Q: What is the starting design, and how does it sit? The target is a GIY-YIG nuclease family protein: MRNNSFILHQYFNSLKRYSFNELDTIKELNGIYILFEKGEKFADMDRVVLVGTHNRQNGLVKRLAEHIRHNKDRSILRKHIGRAILNRNNQQELLEQWDRDLTPRESYEYWNGKLDYVGLDIIEQVVSYYVQKNLTFAIIPFETAQERSLWKSRIIATLAKANILVNGAVMSSEGWLGKFATNANIVKRGMWVVQNLGGKELTDEEVDDLIK

The binder is a 94-residue minibinder: MSKKEIKKIIIKFITNFESLFESLLEAIPEDLKEEAIEFLSKYFKKIVKKLFSKLGDEEKLKKLDKLFDDYDKSKGKDGNEAFRTLAKKIIKLL

Computed backbone of the complex, before any changes:
């Protein structure tokens, strides 16, 4: 019986791999990105932890750069990672502040004794560090926003459904930070994703077309 | 802003940072913890020194620098323990 999640992992692992310190080497202007996380495996391969993309034409590298810099409200990946860090260590007061959409106007003013933003700035910097040190990615070019959205959503659905059907348990490592995520779907599906999880999977033919 | 208000801000920052320091180190992979400790230490010292300078007490500022130097010598052995000791000593200095 065909396992499209396994085939997709073989394909994604075969692609050129980037770290976030290599953003200036990326030649692709438009596409989707497939994130892997240090220590997370699927068989002998690196396990996919996120599929993402960008809306603006030619905005691929700019979108990727948003994951390694402030502000959590521009990157849902950053927001989920910060939540998991805080939740893991029962930092509920700061977690509640992290969840708020805090306009960053006061970032320049927290040095003047407005301590309610100091903790959030620290978490922002640690999340940037975490992403840069632990995440790598591959790129699949797609020219149009419609293509990028379609392929992203269908790949997410394919991987997420495969992840839950393996004895009803996610195959993430015991130490994966995402096990402490505040959203149950991240914990359950083993990816830093909360949307598209129940969507239409790729057909066998669509997988064959992608990997050609 | 009064000296009393500045001292309250410093204490709140130190207390919140101590909790975050422990949480962040637990989340960071072991092979990256030395870099994380160095980053967090620089961030902490920068803010505390800026706030202390607003107190206008040059002797306390010199004592603070000595506390930072002592911490730097011990942080590589046990970052959490060294930081707790630093935090306690800064609060006593206020």
């Amino acid at each position: 019986m065909r396992n499209n999640s396994f085939i997709l992992h073989q394909y994604f692992n075969s692609l050129k791999r980037y770290s976030f310190n290599e953003l200036d080497t990326i030649k692709e202007l438009n596409g989707i990105y497939i994130l892997f996380e240090k220590g997370e495996k699927f068989a002998d391969m690196d396990r996919v932890v996120l599929v993402g993309t960008h809306n603006r034409q030619n905005g691929l590298v700019k979108r990727l750069a948003e994951h390694i810099r402030h502000n959590k409200d521009r990157s849902i990946l950053r927001k989920h990672i910060g939540r998991a860090i805080l939740n893991r260590n029962n930092q509920q007061e700061l977690l509640e502040q992290w969840d708020r959409d805090l306009t960053p106007r006061e970032s320049y003013e927290y040095w003047n004794g407005k301590l309610d933003y100091v903790g959030l700035d620290i978490i922002e910097q640690v999340v940037s560090y975490y992403v840069q040190k632990n995440l790598t990615f591959a790129i699949i070019p797609f020219e149009t926003a419609q293509e990028r959205s379609l392929w992203k959503s269908r790949i997410i659905a394919t991987l997420a459904k495969a992840n839950i059907l393996v004895n009803g348990a996610v195959m993430s490592s015991e130490g994966w930070l995402g096990k402490f995520a505040t959203n149950a779907n991240i914990v359950k599906r083993g990816m830093w994703v909360v949307q598209n999880l129940g969507g239409k999977e790729l057909t066998d033919e669509e997988v064959d077309d992608l990997i050609k | 802003m009064s000296k009393k208000e500045i001292k309250k801000i410093i204490i709140k920052f130190i207390t919140n940072f101590e909790s975050l320091f422990e949480s962040l180190l637990e989340a960071i992979p072991e092979d990256l913890k030395e870099e994380a400790i160095e980053f967090l230490s620089k961030y902490f010292k920068k803010i505390v020194k800026k706030l202390f300078s607003k107190l206008g007490d040059e002797e306390k500022l010199k004592k603070l620098d000595k506390l930072f130097d002592d911490y730097d010598k011990s942080k590589g052995k046990d970052g959490n323990e060294a930081f707790r000791t630093l935090a306690k000593k800064i609060i006593k200095l206020l």

A: It has no reliable placement on the target. All structures and outcomes here are computed rather than measured, with each effect drawn from a comparison of predicted interfaces.

Q: Rank Ser23→Tyr + Phe39→His, in binder helices 1 and 2, against the start: which binds more strongly?

A: The start is predicted to, and remains the running best. Neither has a dependable pose, so contacts cannot say why.

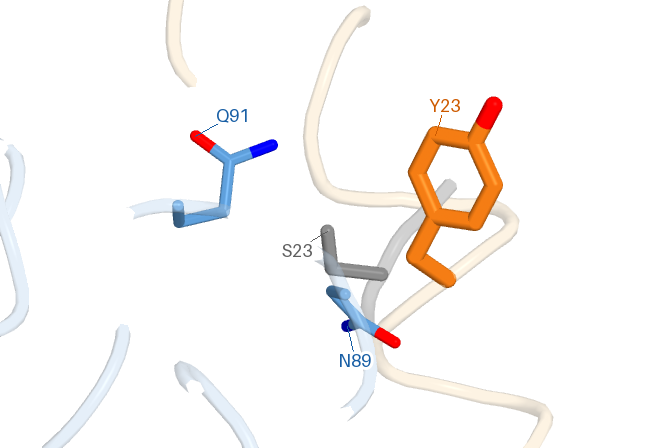
Ser23→Tyr near target Asn89 and Gln91, with the old side chain gray, the new one orange and target residues blue. Only one of the repeated predictions is pictured each time, with dashes for its possible hydrogen bonds; the text goes by what most predictions agree on, which may be fewer bonds.

Q: Would Leu20→Tyr, in helix 1, make a stronger or weaker candidate?

A: Neither; predicted binding is similar, so it is not kept. The tyrosine lies against target Gln91, Leu94, Gly119 and Ile122 and hydrogen-bonds to Asp116, without evident benefit.

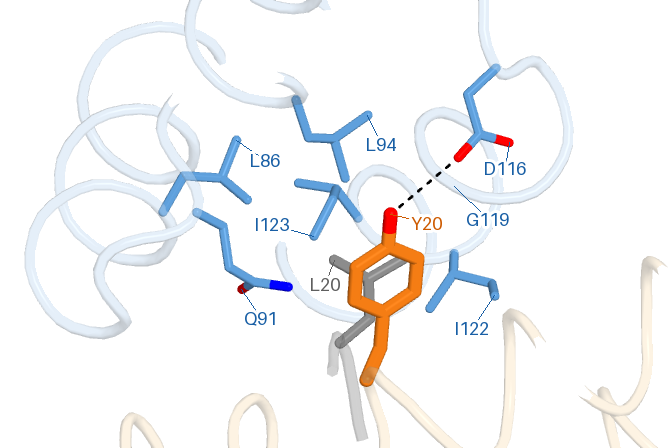
Leu20→Tyr among target Gln91, Leu94, Asp116, Gly119 and Ile122.

Q: Does Asp31→Glu, in helix 2, hurt binding?

A: No, modelled binding is essentially unchanged. The side chain lengthens with the same charge, and placement remains uncertain. Asp31 stays.

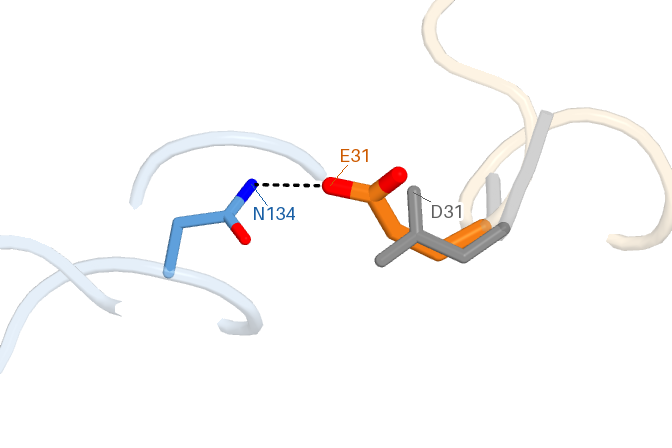
Asp31→Glu near target Asn134, with the old binder overlaid on the new pose.

Q: What is the verdict on Leu51→Phe + Lys54→Phe, in helix 2?

A: Unfavourable; predicted binding goes down. Two added aromatic rings leave the pose unresolved, with no contacts to explain the decline.

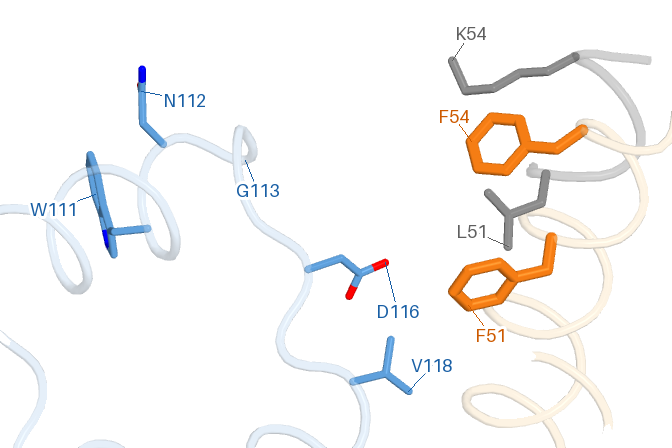
Leu51→Phe + Lys54→Phe near target Trp111, Asp116 and Val118.

Q: How does Phe39→His alone rank against the running best?

A: They look equivalent in the predictions, both without a settled pose, so the start stays. The first trial's loss therefore probably involves Ser23→Tyr, alone or in combination.

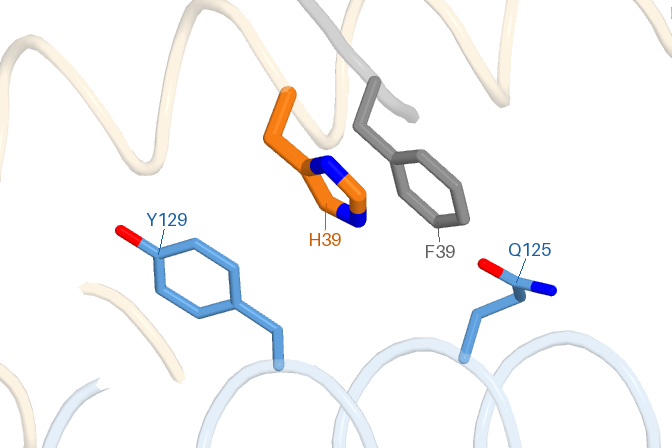
Phe39→His near target Gln125 and Tyr129.

Q: Is Lys12→Met, in helix 1, a stronger or weaker candidate?

A: Weaker, the prediction suggests. A positive charge disappears, but the placement is too uncertain to identify a lost partner.

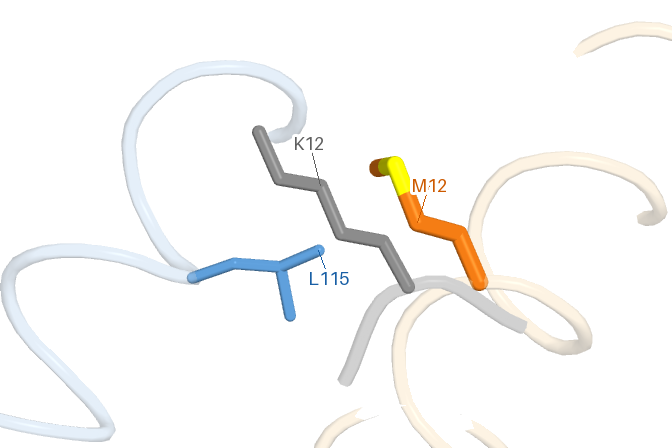
Lys12→Met near target Leu115.

Q: Does Tyr43→Leu, in helix 2, hurt binding?

A: No, it is predicted to help, and this becomes the running best. The binder now takes a definite pose, with Leu43 just grazing target Ile122 and Gln125. Such light contact suggests that the gain comes from removing a bulky ring, which may let the helix settle.

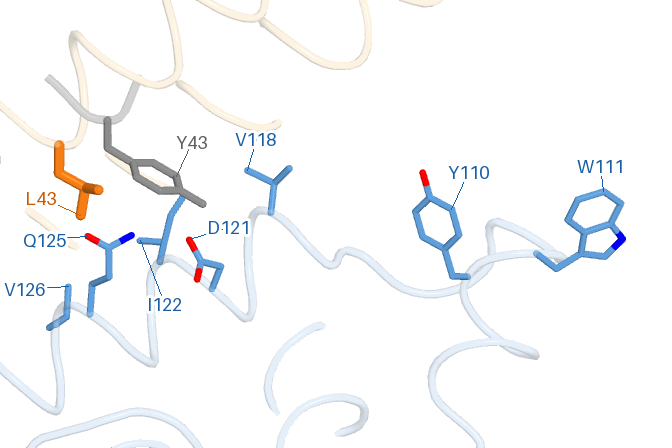
Tyr43→Leu near target Val118, Ile122 and Gln125.

Q: With Leu43 in place, what is the verdict on Asp31→Asn + Glu35→Gln, in helix 2?

A: Unfavourable; computed binding falls. Binder Asp31 and Glu35 form salt bridges with target Lys38 and Lys133, respectively, and the neutral amides leave the pose uncertain. Lost charge pairing is a likely cause, though neither substitution is isolated.

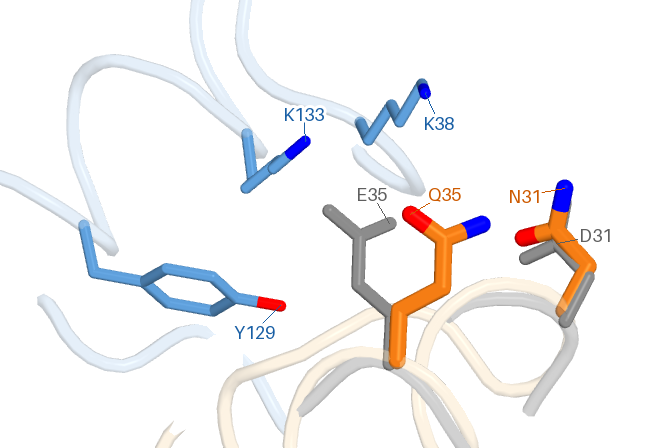
Asp31→Asn + Glu35→Gln near target Lys38, Tyr129 and Lys133.

Q: Which binds more strongly, Asn80→Ile in helix 3 or the running best?

A: Neither, by prediction, so Asn80 stays. Neither side chain keeps consistent contact with the target.

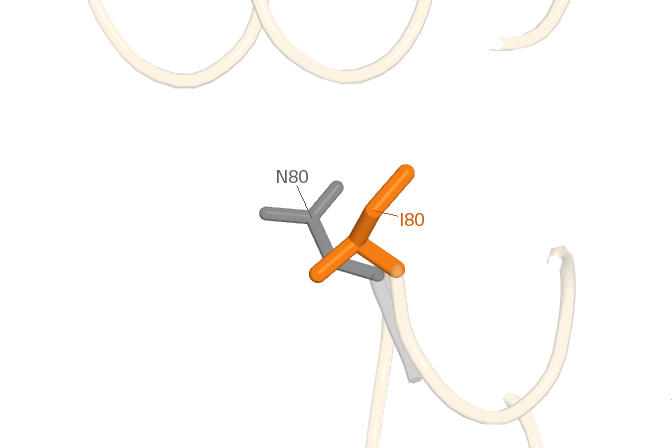
Asn80→Ile, with no target residue close enough to draw.

Q: Would Glu26→Pro + Phe39→Gln, in helices 1 and 2, be stronger or weaker?

A: Much weaker in the model, with no dependable pose. In the running best, Glu26 forms a salt bridge with target Arg88, and Phe39 rests on target Gln125, Val126 and Tyr129. Proline removes the charge and may distort the helix, while glutamine gives up a hydrophobic ring. Either could matter.

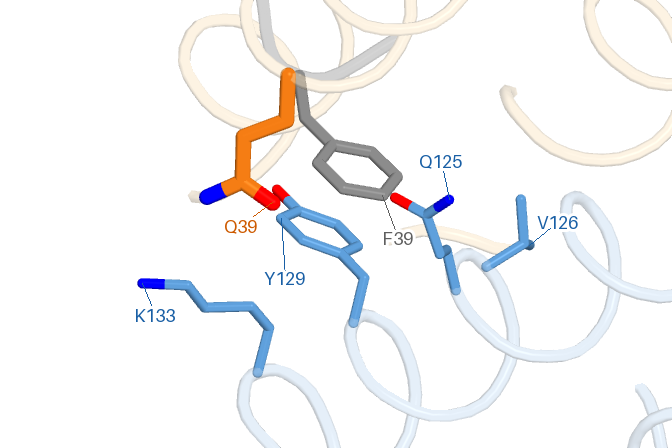
Phe39→Gln overlaid on the earlier pose, near target Gln125, Val126 and Tyr129.

Q: Does Ala36→Tyr, in helix 2, hurt binding?

A: No, predicted binding improves greatly, making this the running best. Alanine touches target Tyr129 and hydrogen-bonds to it through the backbone. Tyrosine spans target Tyr129 and Tyr130 and hydrogen-bonds to Asn134, so a ring with a polar tip seems to suit this aromatic patch.

Elsewhere, binder Phe13 meets target Val118, Ser19 replaces Ser23 in bonding to target Asn89, and the Ser23 backbone bonds to target Arg88. Binder Leu20 and Leu32 lose contact with target Val126 and Lys133, respectively.

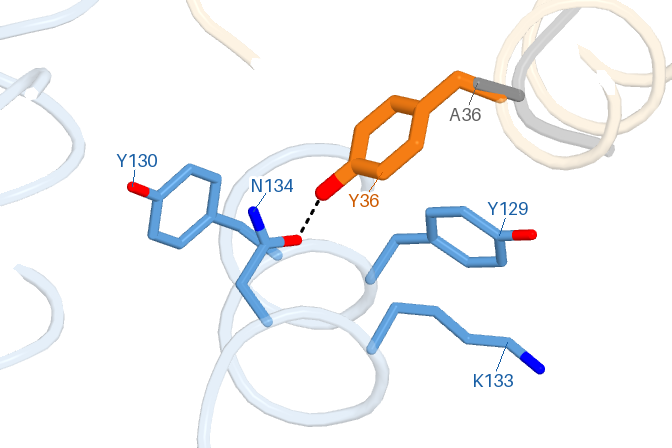
Ala36→Tyr beside target Tyr129, Tyr130 and Asn134.

Q: What verdict does Tyr36→Val get?

A: Very unfavourable; predicted binding drops sharply. Valine touches target Tyr129 but misses Tyr130 and Asn134, apparently lacking the reach. The pose shifts, and binder Ser19 and Ser23 lose their hydrogen bonds to target Asn89 and Arg88.

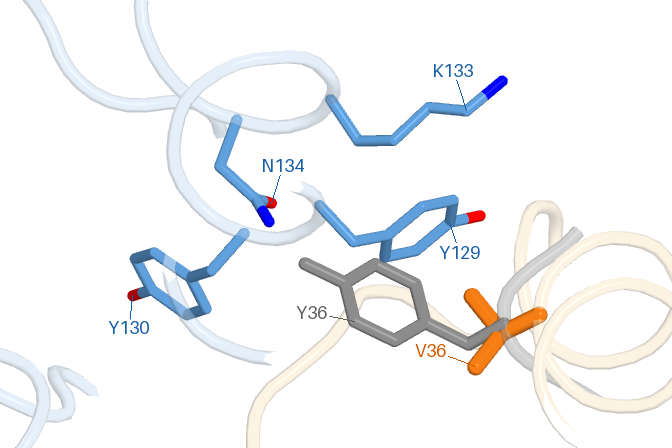
Tyr36→Val beside target Tyr129, Tyr130 and Asn134.

Q: How does Leu20→Ile rank against the running best?

A: The running best is predicted to bind more strongly. Both isomers touch target Ile123. Binder Lys12 gains a salt bridge to target Glu93 and contact with Leu115, while Ser23 takes over Ser19's hydrogen bond to target Asn89 but stops packing there. These mixed changes do not clearly explain the loss.

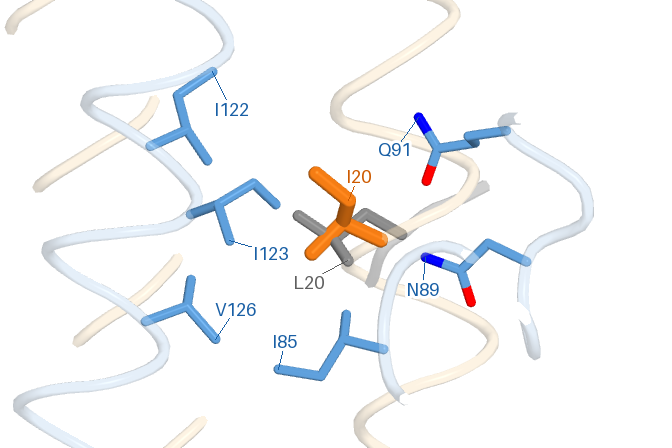
Leu20→Ile near target Ile85, Asn89 and Ile123.

Q: Would Ser23→Arg + Tyr36→Ile be a stronger or weaker candidate?

A: Far weaker, as modelled, and its placement becomes uncertain. Binder Ser23 sits against target Asn89 and bonds to Arg88, where another arginine could bring crowding and repulsion. Isoleucine lacks the ring and hydroxyl that Tyr36 offers target Tyr130 and Asn134. This trial cannot separate the two effects.

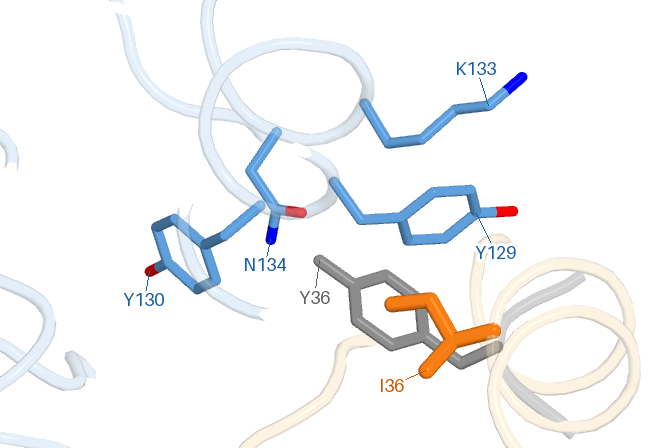
Tyr36→Ile overlaid on the earlier pose, near target Tyr129, Tyr130 and Asn134.

Q: Does Phe39→Gly hurt binding?

A: Yes, predicted binding suffers badly, and no reliable pose remains. Glycine removes the ring covering target Gln125, Val126 and Tyr129, and may loosen helix 2. Histidine's neutral result here may reflect its own ring, or a starting design with no settled interface to lose.

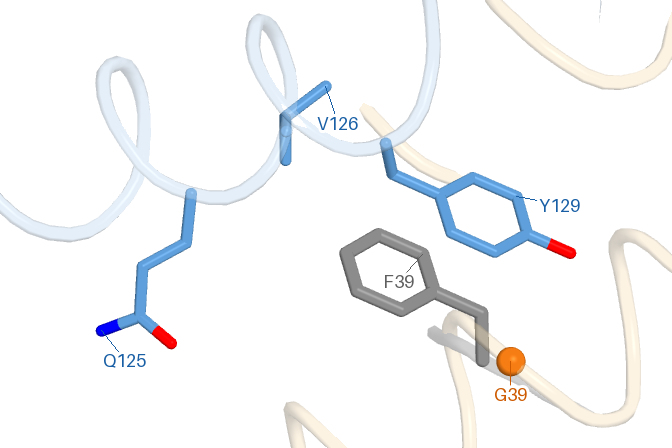
Phe39→Gly near target Gln125, Val126 and Tyr129.

Q: What is the verdict on Ala27→His + Ile47→Thr, in helices 1 and 2?

A: Favourable; predicted binding goes up, and both are kept. Alanine touches only target Arg88. Histidine keeps that contact, hydrogen-bonds to Arg88 and the backbone of target Gly175, and reaches target Leu177 and Phe180. Threonine, like isoleucine, rests on target Ile122.

Binder Asn16 also meets target Gln91, while Leu20 leaves target Ile123. Binder Ser23 trades its hydrogen bonds with target Arg88 for packing there and a bond to Asn89. The histidine contacts are suggestive, but neither substitution is tested alone.

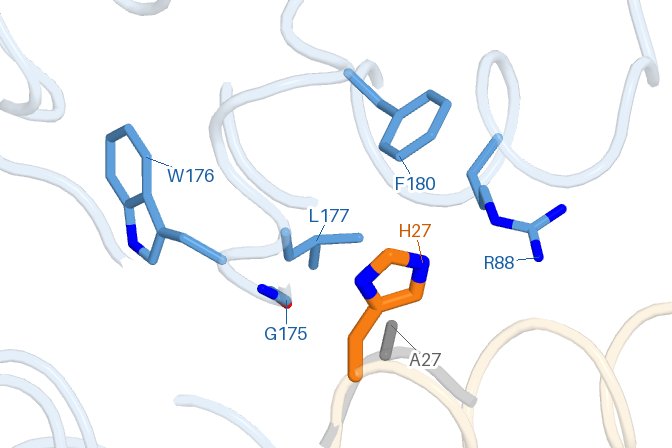
Ala27→His among target Arg88, Gly175, Leu177 and Phe180.

Q: Which design is best overall?

A: The one carrying Ala27→His + Ala36→Tyr + Tyr43→Leu + Ile47→Thr. Its interface is confidently modelled, and it is predicted to bind far better than the start: MSKKEIKKIIIKFITNFESLFESLLEHIPEDLKEEYIEFLSKLFKKTVKKLFSKLGDEEKLKKLDKLFDDYDKSKGKDGNEAFRTLAKKIIKLL

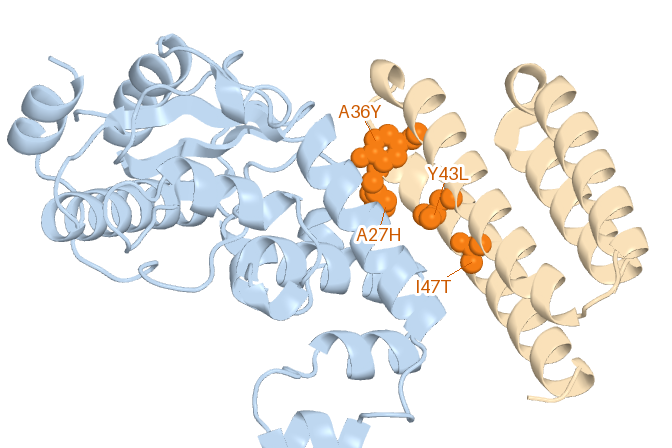
The final complex, with the target pale blue, the binder pale orange and side chains that differ from the start as orange spheres.

Q: What does this target want from a binder?

A: The predictions favour aromatic side chains on binder helix 2 around target Tyr129: tyrosine at 36, which also reaches target Asn134, and phenylalanine at 39. Beside target Ile122, they prefer leucine to tyrosine at 43, with binder Phe13 and Phe17 adding hydrophobic contact. His27 and Thr47 are favoured as a pair.

Acidic residues at binder positions 26, 31 and 35 complement target Arg88, Lys38 and Lys133, and a small polar residue at 23 fits beside target Arg88 and Asn89, though the support comes from combined substitutions.

The predictions argue against small or branched aliphatic residues at 36, glycine at 39, isoleucine at 20, methionine in place of Lys12, and neutralising Asp31 and Glu35 together.